Redesigning a minibinder for a Roseburia cupin

The target is a cupin from Roseburia, possibly a single domain of the protein: MSTLKNLPTEKAQPLDHLIDIREHQVVSMSLSNSDHVRMTMLAFADGEDVREEEYPGDTMYVLLDGEAYIYTKDQNYLLQKGETLMIPEGISHGVKGNGAFKLMQITVTG

The starting design is a 70-residue minibinder: GRITVEEFKKKNEKLEKAYKKVKEEKNKSKELYKYYLKEYEELKEEVKKDFWELVKYPEDDGELVFGYPN

This is the structural model for those sequences.
């Protein structure tokens, strides 16, 4: 019984190679099997985004490929490859790409 | 309560059909094109909302895809 899934166990790989951007689509791949930690890898085609949403816990983002903005009602945060940002529970936010992009999302529920 | 993966997949297929209808009408009639485009855009927003609910509260451990291949 493993709490992590869809991750390599035999050969180290760049994290962003585990998911591919697909034209006209948003792809979501869950990396965890836990009620307390939601780890999701996401790939967005150019022009796809996430509307403002609340998540069930503190949420950490890591930009894996491309360039994207995380926005709240009050602020806009540019993330470049390798950068991270945490949005506390209760703060609604969205994500908009500057082109196609790949993003890691981790939400931790108390 | 929340949408299931099976229900979402059926909605995403309906979205694909709506998109194809928009493409068909684009070269036939401006009135019908506008009508189907509006219907498609409204459906797309609904399906996208449902997609994100499944990202927030996943039901299974597979890949989930919003949209349609070209």
């Amino acid at each position: 019984m493993s709490t992590l899934k869809n991750l390599p166990t035999e050969k180290a790989q760049p994290l962003d190679h585990l998911i591919d951007i697909r034209e006209h689509q948003v792809v979501s791949m869950s990396l965890s099997n836990s009620d307390h930690v939601r780890m999701t890898m996401l790939a967005f085609a150019d022009g796809e985004d996430v509307r403002e949403e609340e998540y069930p816990g503190d949420t950490m983002y890591v930009l894996l490929d491309g360039e994207a903005y995380i926005y709240t009602k009050d602020q806009n945060y540019l993330l470049q490859k390798g950068e991270t940002l945490m949005i506390p529970e209760g703060i609604s936010h969205g994500v908009k790409g500057n082109g196609a992009f790949k993003l890691m999302q981790i939400t931790v529920t108390g | 309560g929340r949408i299931t993966v099976e229900e979402f997949k059926k909605k995403n297929e309906k979205l694909e059909k709506a998109y194809k209808k928009v493409k068909e009408e684009k070269n036939k009639s401006k009135e019908l094109y506008k009508y189907y485009l509006k219907e498609y855009e409204e459906l797309k927003e609904e399906v996208k909302k449902d997609f994100w609910e499944l990202v927030k509260y996943p039901e299974d451990d597979g890949e989930l895809v919003f949209g349609y291949p070209n």

However plausible they look, the structures and binding effects here are computed predictions, not measurements.

1. Binder W52, in helix 2, rests against target L42, F44, V50, E53 and Y55, hydrogen bonding to the last. A colleague expects W52Q to bind more poorly than the starting baseline. Does it? Result: no, predicted binding is comparable, so W52 stays. Glutamine keeps target V50 and Y55 and hydrogen bonds to the target R51 backbone, perhaps offsetting the lost aromatic surface.

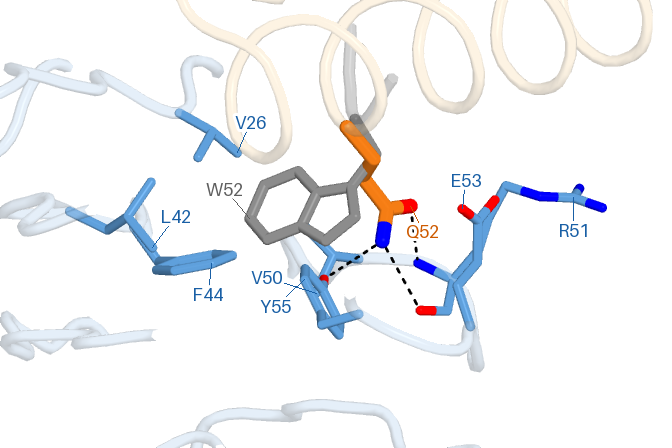
W52Q near target F44, V50, R51 and Y55, with the old side chain gray, the new one orange and target residues blue. These views use one predicted model apiece and draw its polar contacts as dashes; the text goes by what most predictions agree on, which may be fewer bonds.

2. Binder loop residue P69 only grazes target Q25. Is P69G an upgrade? Result: yes, a predicted upgrade, and it becomes the baseline. Glycine makes the same faint contact, so the interface offers no explanation, though removing proline's ring may let the tail settle more comfortably.

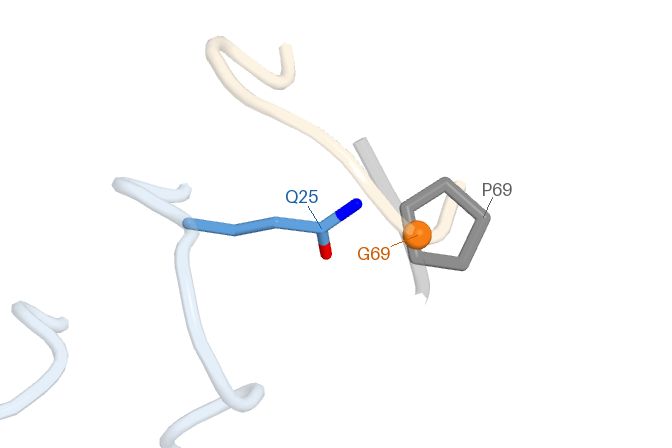
P69G beside target Q25.

3. Binder loop residue D60 brushes target K5. How would D60N change engagement? Result: modelled engagement is about the same, and D60 stays. Asparagine finds no lasting partner, suggesting that the charge contributes little at this stage.

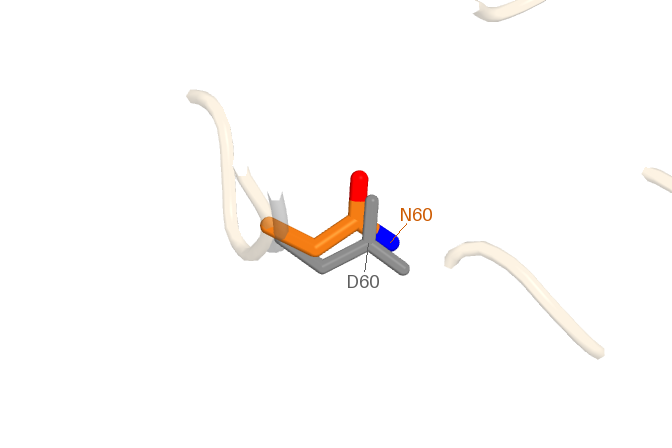
D60N, with no target residue near enough to draw.

4. L64, in the binder's strand, pairs backbone to backbone with target S28. Is my colleague right to expect poorer binding from L64M? Result: yes, predicted binding weakens, and L64 stays. The variant cannot be placed reliably. Methionine offers the same backbone, so leucine's branched shape may help hold the strand in position.

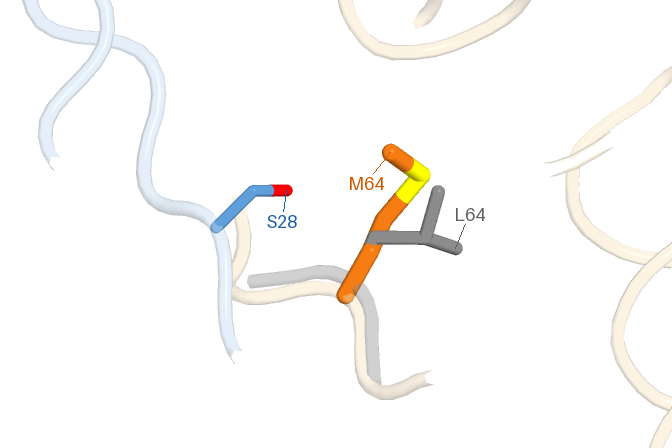
L64M beside target S28.

5. In binder helix 2, K44 forms a salt bridge with target E48, and V55 skims target S28, T40 and Q105. In the tail, Y68 grazes target E23, H24 and Q25, while N70 has no stable partner. Is K44R+V55Y+Y68R+N70S an upgrade? Result: yes, in the prediction, and all four carry forward. R44 keeps the bridge. Binder Y55 reaches target T40, L42 and Y55, hydrogen bonding to Q105 and, by its backbone, to R38. R68 lies against target H24 and hydrogen bonds to it, while S70 brushes target E23. The larger tyrosine and the anchored tail are plausible contributors, but this round cannot divide the credit.

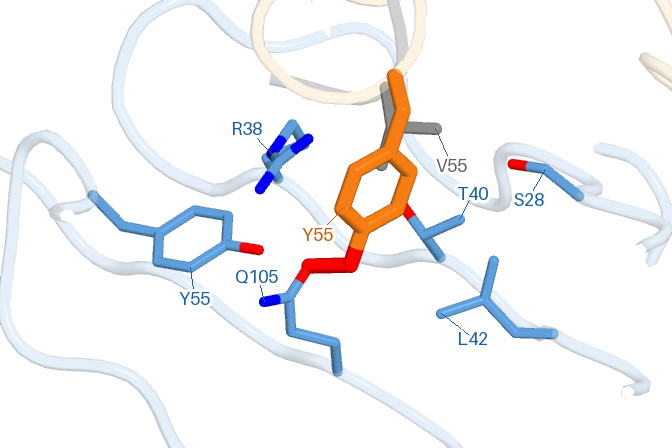
V55Y among target R38, T40, L42, Y55 and Q105.

6. Binder W52 now contacts target F44 and V50, and binder Y55 holds its new site around target L42 and Q105. Binder E59 grazes target K5, and the G67 backbone bonds to target Q25. How would W52F+Y55F+E59A+G67R change engagement? Result: predicted engagement falls sharply, and the baseline holds. No reliable complex emerges. Losing the tyrosine hydroxyl or crowding the strand with arginine could be responsible, but neither is tested alone.

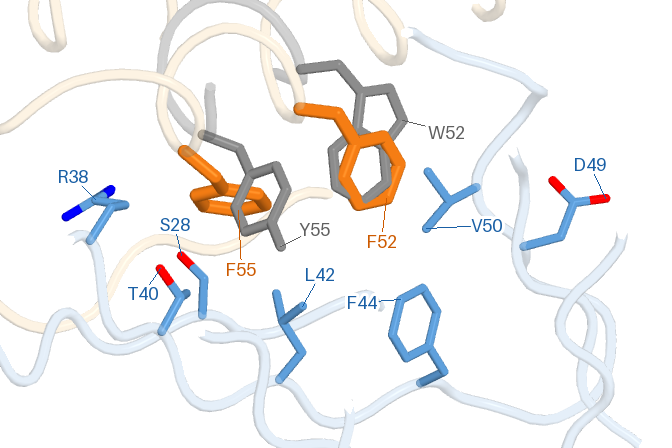
Y55F and W52F near target T40, L42, F44 and V50.

7. Binder K48, in helix 2, forms a salt bridge with target D49. Does K48E bind more poorly, as my colleague suspects? Result: yes, far more poorly in the model, so K48 stays. Glutamate puts a negative charge beside target D49, probably turning attraction into repulsion.

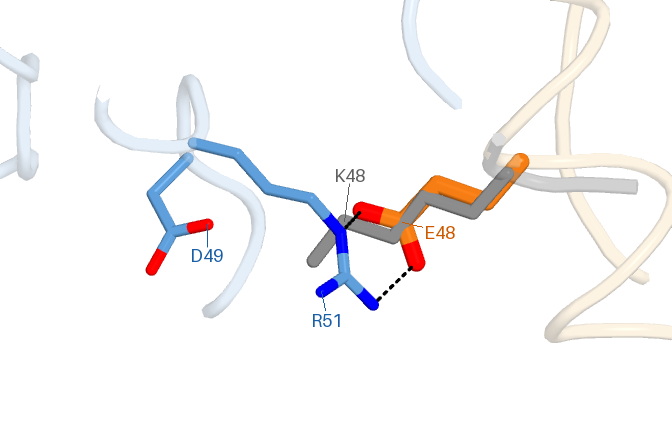
K48E near target D49 and R51.

8. Binder F51 sits against target V26 and S28, and D60 now forms a salt bridge with target K5. On the binder's strand, E63 bridges to target R22 and contacts V27 and M29, while V65 contacts target Q25 and V27. Is F51L+D60E+E63F+V65R an upgrade? Result: no, a predicted downgrade, and none is kept. L51 loses its hold on the target, both salt bridges disappear, and R65 lands beside the likewise positive target R22. F63 retains the nonpolar contacts. Lost packing and charge repulsion may both contribute.

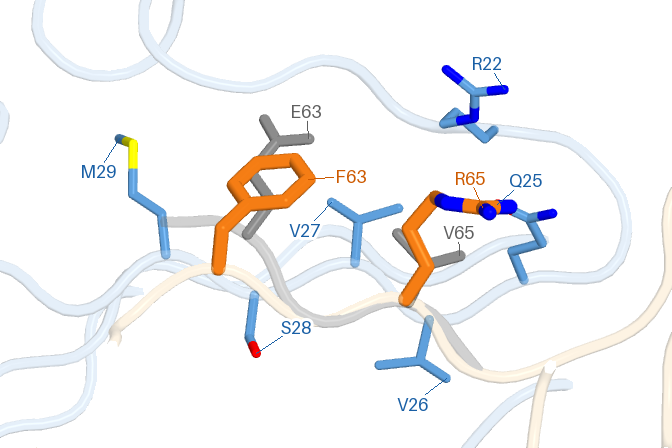
V65R and E63F near target R22, V27 and M29.

9. Binder E16, in helix 1, hydrogen bonds to target Q25, and D60 pairs with target K5. Binder F66 and R68 grip target V26 and H24, respectively, through backbone and side chain. How would E16D+D60K+F66H+R68T change engagement? Result: it is predicted to weaken greatly, and the baseline stands. The binding position becomes uncertain. A reversed charge near target K5 and smaller side chains along the strand and tail are all suspects.

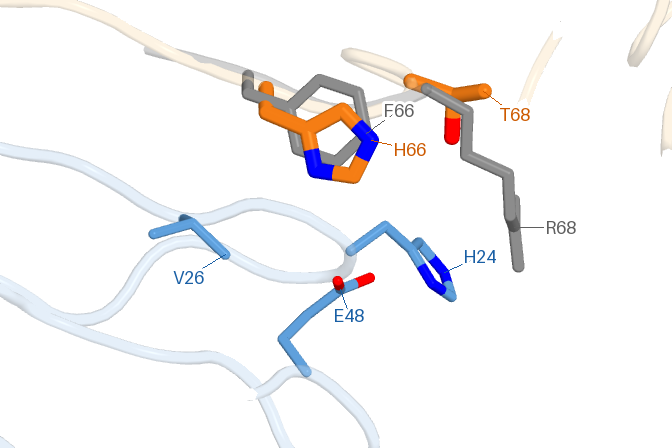
F66H and R68T near target H24 and V26.

10. Binder W52 touches target F44 and V50 in the current baseline. Is my colleague right that W52Q binds more poorly in this setting? Result: yes, predicted binding drops, so W52 remains. Glutamine again bonds to target R51 and Y55, but elsewhere the binder loses its hydrogen bonds to target Q25 and Q105. Those arrived in round 5, which may explain why a once neutral mutation now has a cost.

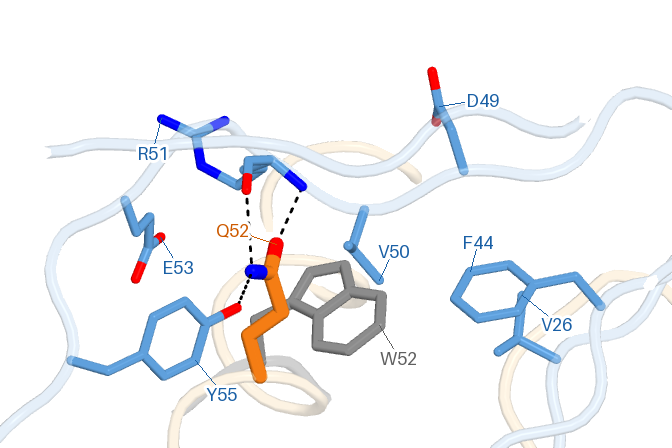
W52Q near target F44, V50, R51 and Y55.

11. Binder K56, at the end of helix 2, forms a salt bridge with target E53 and hydrogen bonds with target R38 and E54. Is K56L an upgrade? Result: no, a large predicted downgrade, and K56 stays. The model finds no dependable placement. Leucine can neither pair with an acid nor donate a side-chain hydrogen bond, so it probably suits this polar spot badly.

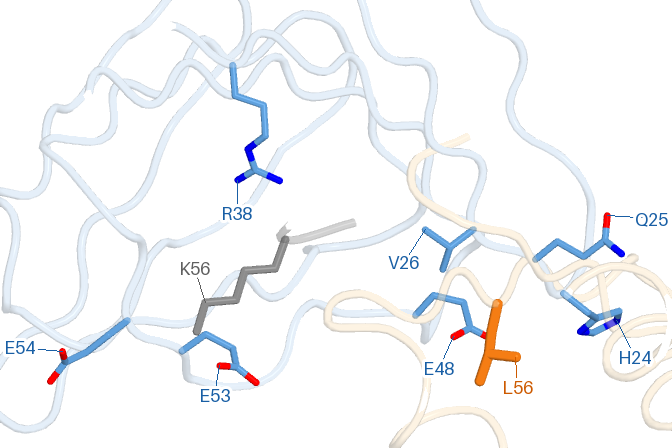
K56L laid onto the earlier design's pose, near target R38, E53 and E54.

12. Binder E63 bridges to target R22 while lying against target V27 and M29. How would E63I change engagement? Result: modelled engagement strengthens, and I63 joins the baseline. Isoleucine gives up the bridge but stays against target M29, and binder G62 gains backbone pairing with target S30. A branched, nonpolar residue that favors strands may help extend the pairing.

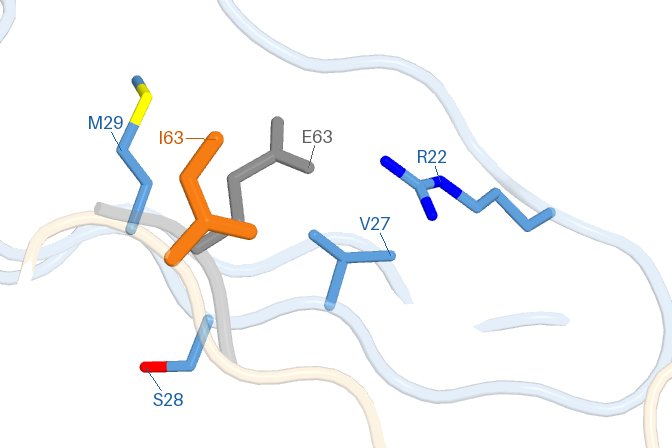
E63I near target R22, V27 and M29.

13. Binder R68 lies against target H24 and bonds to it through backbone and side chain. Does R68Y bind more poorly, as my colleague thinks? Result: yes, predicted binding is much weaker, so R68 stays. The restored tyrosine only skims target E23, H24 and Q25, and binder K48 loses its bridge to target D49. Arginine seems to secure the tail, which supports a role for it in round 5.

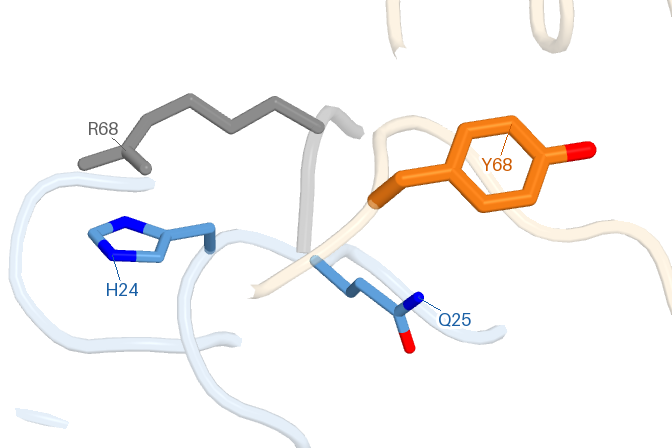
R68Y beside target H24 and Q25.

14. Binder R44 forms a salt bridge with target E48. Is R44A an upgrade? Result: no, a steep predicted downgrade, and R44 stays. Short, uncharged alanine makes no lasting contact. Since lysine also formed the bridge, a long, positive side chain is probably what matters.

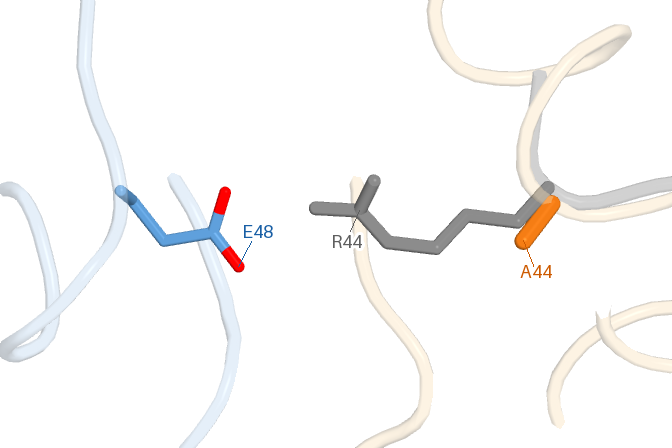
R44A near target E48.

15. Binder D61, in the loop before the strand, just brushes target S30. How would D61Y change engagement? Result: predicted engagement strengthens greatly, making this the baseline. Tyrosine lies across target S28 and S30 and hydrogen bonds to S28, while its backbone bonds to target K5. Binder P58 gains contacts with target K5, S30 and T40, although I63 leaves target M29. The ring probably fills unused space and seats the whole loop.

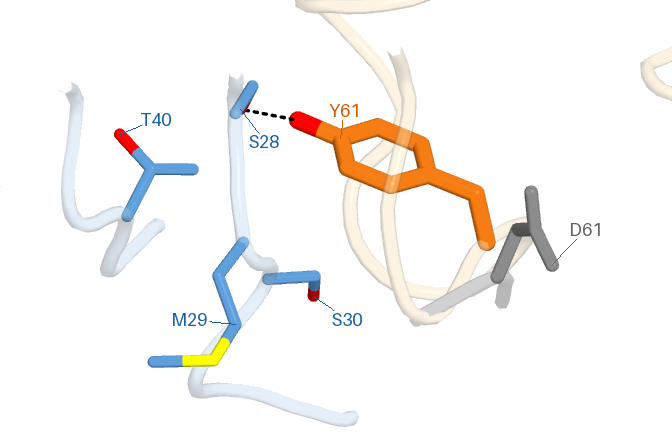
D61Y near target S28, S30 and T40.

16. Binder K48 now lacks a stable partner, E59 touches target N33, Y61 covers target S28 and S30, and I63 meets target V27. Is my colleague right to expect poorer binding from K48F+E59D+Y61Q+I63Q? Result: yes, far poorer in the prediction, and all four are dropped. No trustworthy complex forms. Replacing Y61 and I63 may undo their earlier gains, though the other mutations could share the blame.

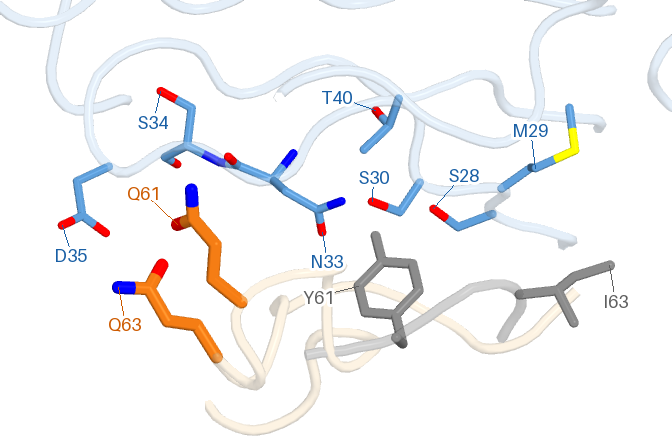
Y61Q and I63Q laid onto the earlier design's pose, near target S28, M29 and S30.

17. Binder F51, in helix 2, rests against target V26 and S28. Is F51Y an upgrade? Result: no, a large predicted downgrade, so F51 stays. The new tyrosine hydrogen bonds to target S28, but binder Y61 loses its own bond there, and binder P58 and I63 slip off target T40 and V27. The added hydroxyl may compete with Y61 and unsettle the loop.

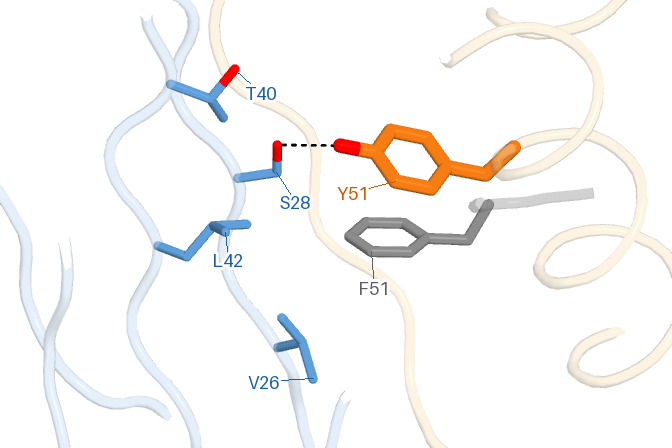
F51Y near target V26, S28 and T40.

18. Binder P58 nestles against target S30, R38 and T40, with backbone bonds to K5 and S30. Binder F66 pairs with target V26, R68 holds target H24, and G69 skims target E23 through Q25. How would P58S+F66T+R68K+G69S change engagement? Result: it weakens sharply in the model, and the baseline holds. The variant has no convincing placement. Loosening the loop and the strand together could explain this, but no single cause stands out.

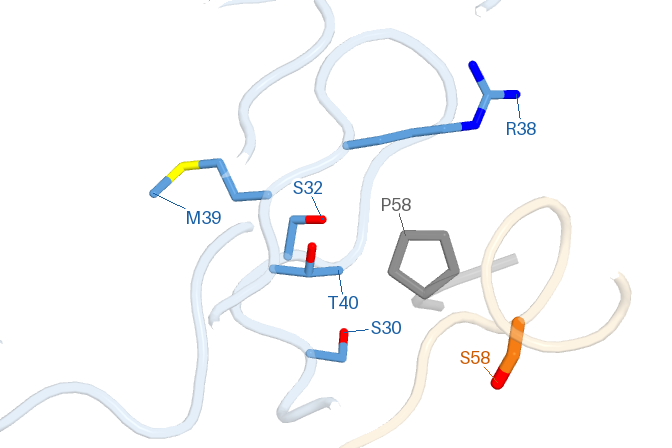
P58S laid onto the earlier design's pose, near target S30, R38 and T40.

19. Binder F66 meets target V26 through both backbone pairing and side-chain packing. Does F66L bind more poorly, as my colleague suggests? Result: yes, predicted binding falls, and F66 stays. Leucine keeps both interactions, so the contacts do not explain the drop. The broader ring may simply fit better.

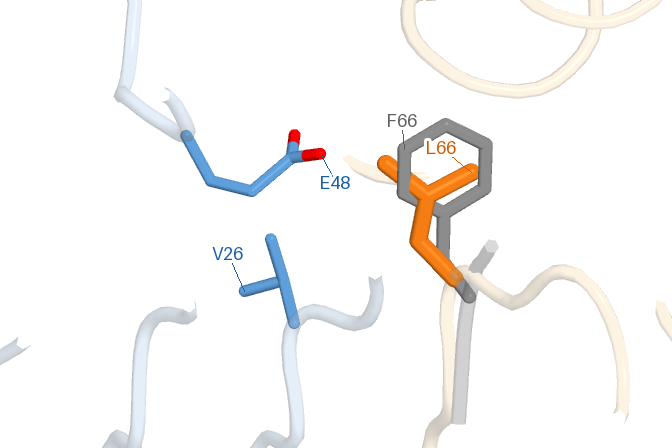
F66L near target V26 and E48.

The best design comes from round 15 and carries K44R+V55Y+D61Y+E63I+Y68R+P69G+N70S. It has a confidently modelled interface and is predicted to bind far better than the start: GRITVEEFKKKNEKLEKAYKKVKEEKNKSKELYKYYLKEYEELREEVKKDFWELYKYPEDYGILVFGRGS

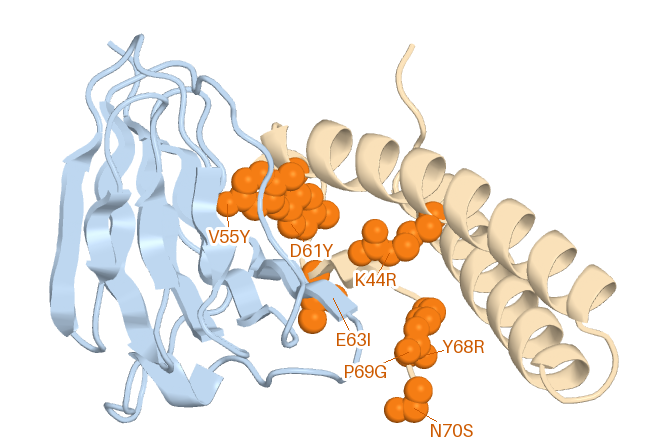
The final complex, with the target pale blue, the binder pale orange and side chains that differ from the start as orange spheres.

The predictions favor a binder that pairs its backbone with target V26, S28 and S30, using G62, L64 and F66. Along that strand they favor nonpolar side chains: isoleucine at binder 63 and valine at 65 against target V27, leucine over methionine at 64, and phenylalanine over leucine at 66. In the preceding loop, binder P58 and Y61 cover the surface around target S30, with the tyrosine bonding to target S28.

On binder helix 2, the models favor F51 against target V26 and S28, W52 against target V50, and Y55 against target L42 and Y55. Long, positive side chains at binder 44 and 56 meet target E48 and E53. In the tail, arginine at 68 holds target H24, and glycine is preferred to proline at 69.

The predictions argue against an acid at binder 48 near target D49, removing the positive charge at 44 or 56, tyrosine at 68, and a hydroxyl at 51 that may compete with Y61. A positive residue at 65, near target R22, also looks unfavorable, though it was tried only alongside other mutations.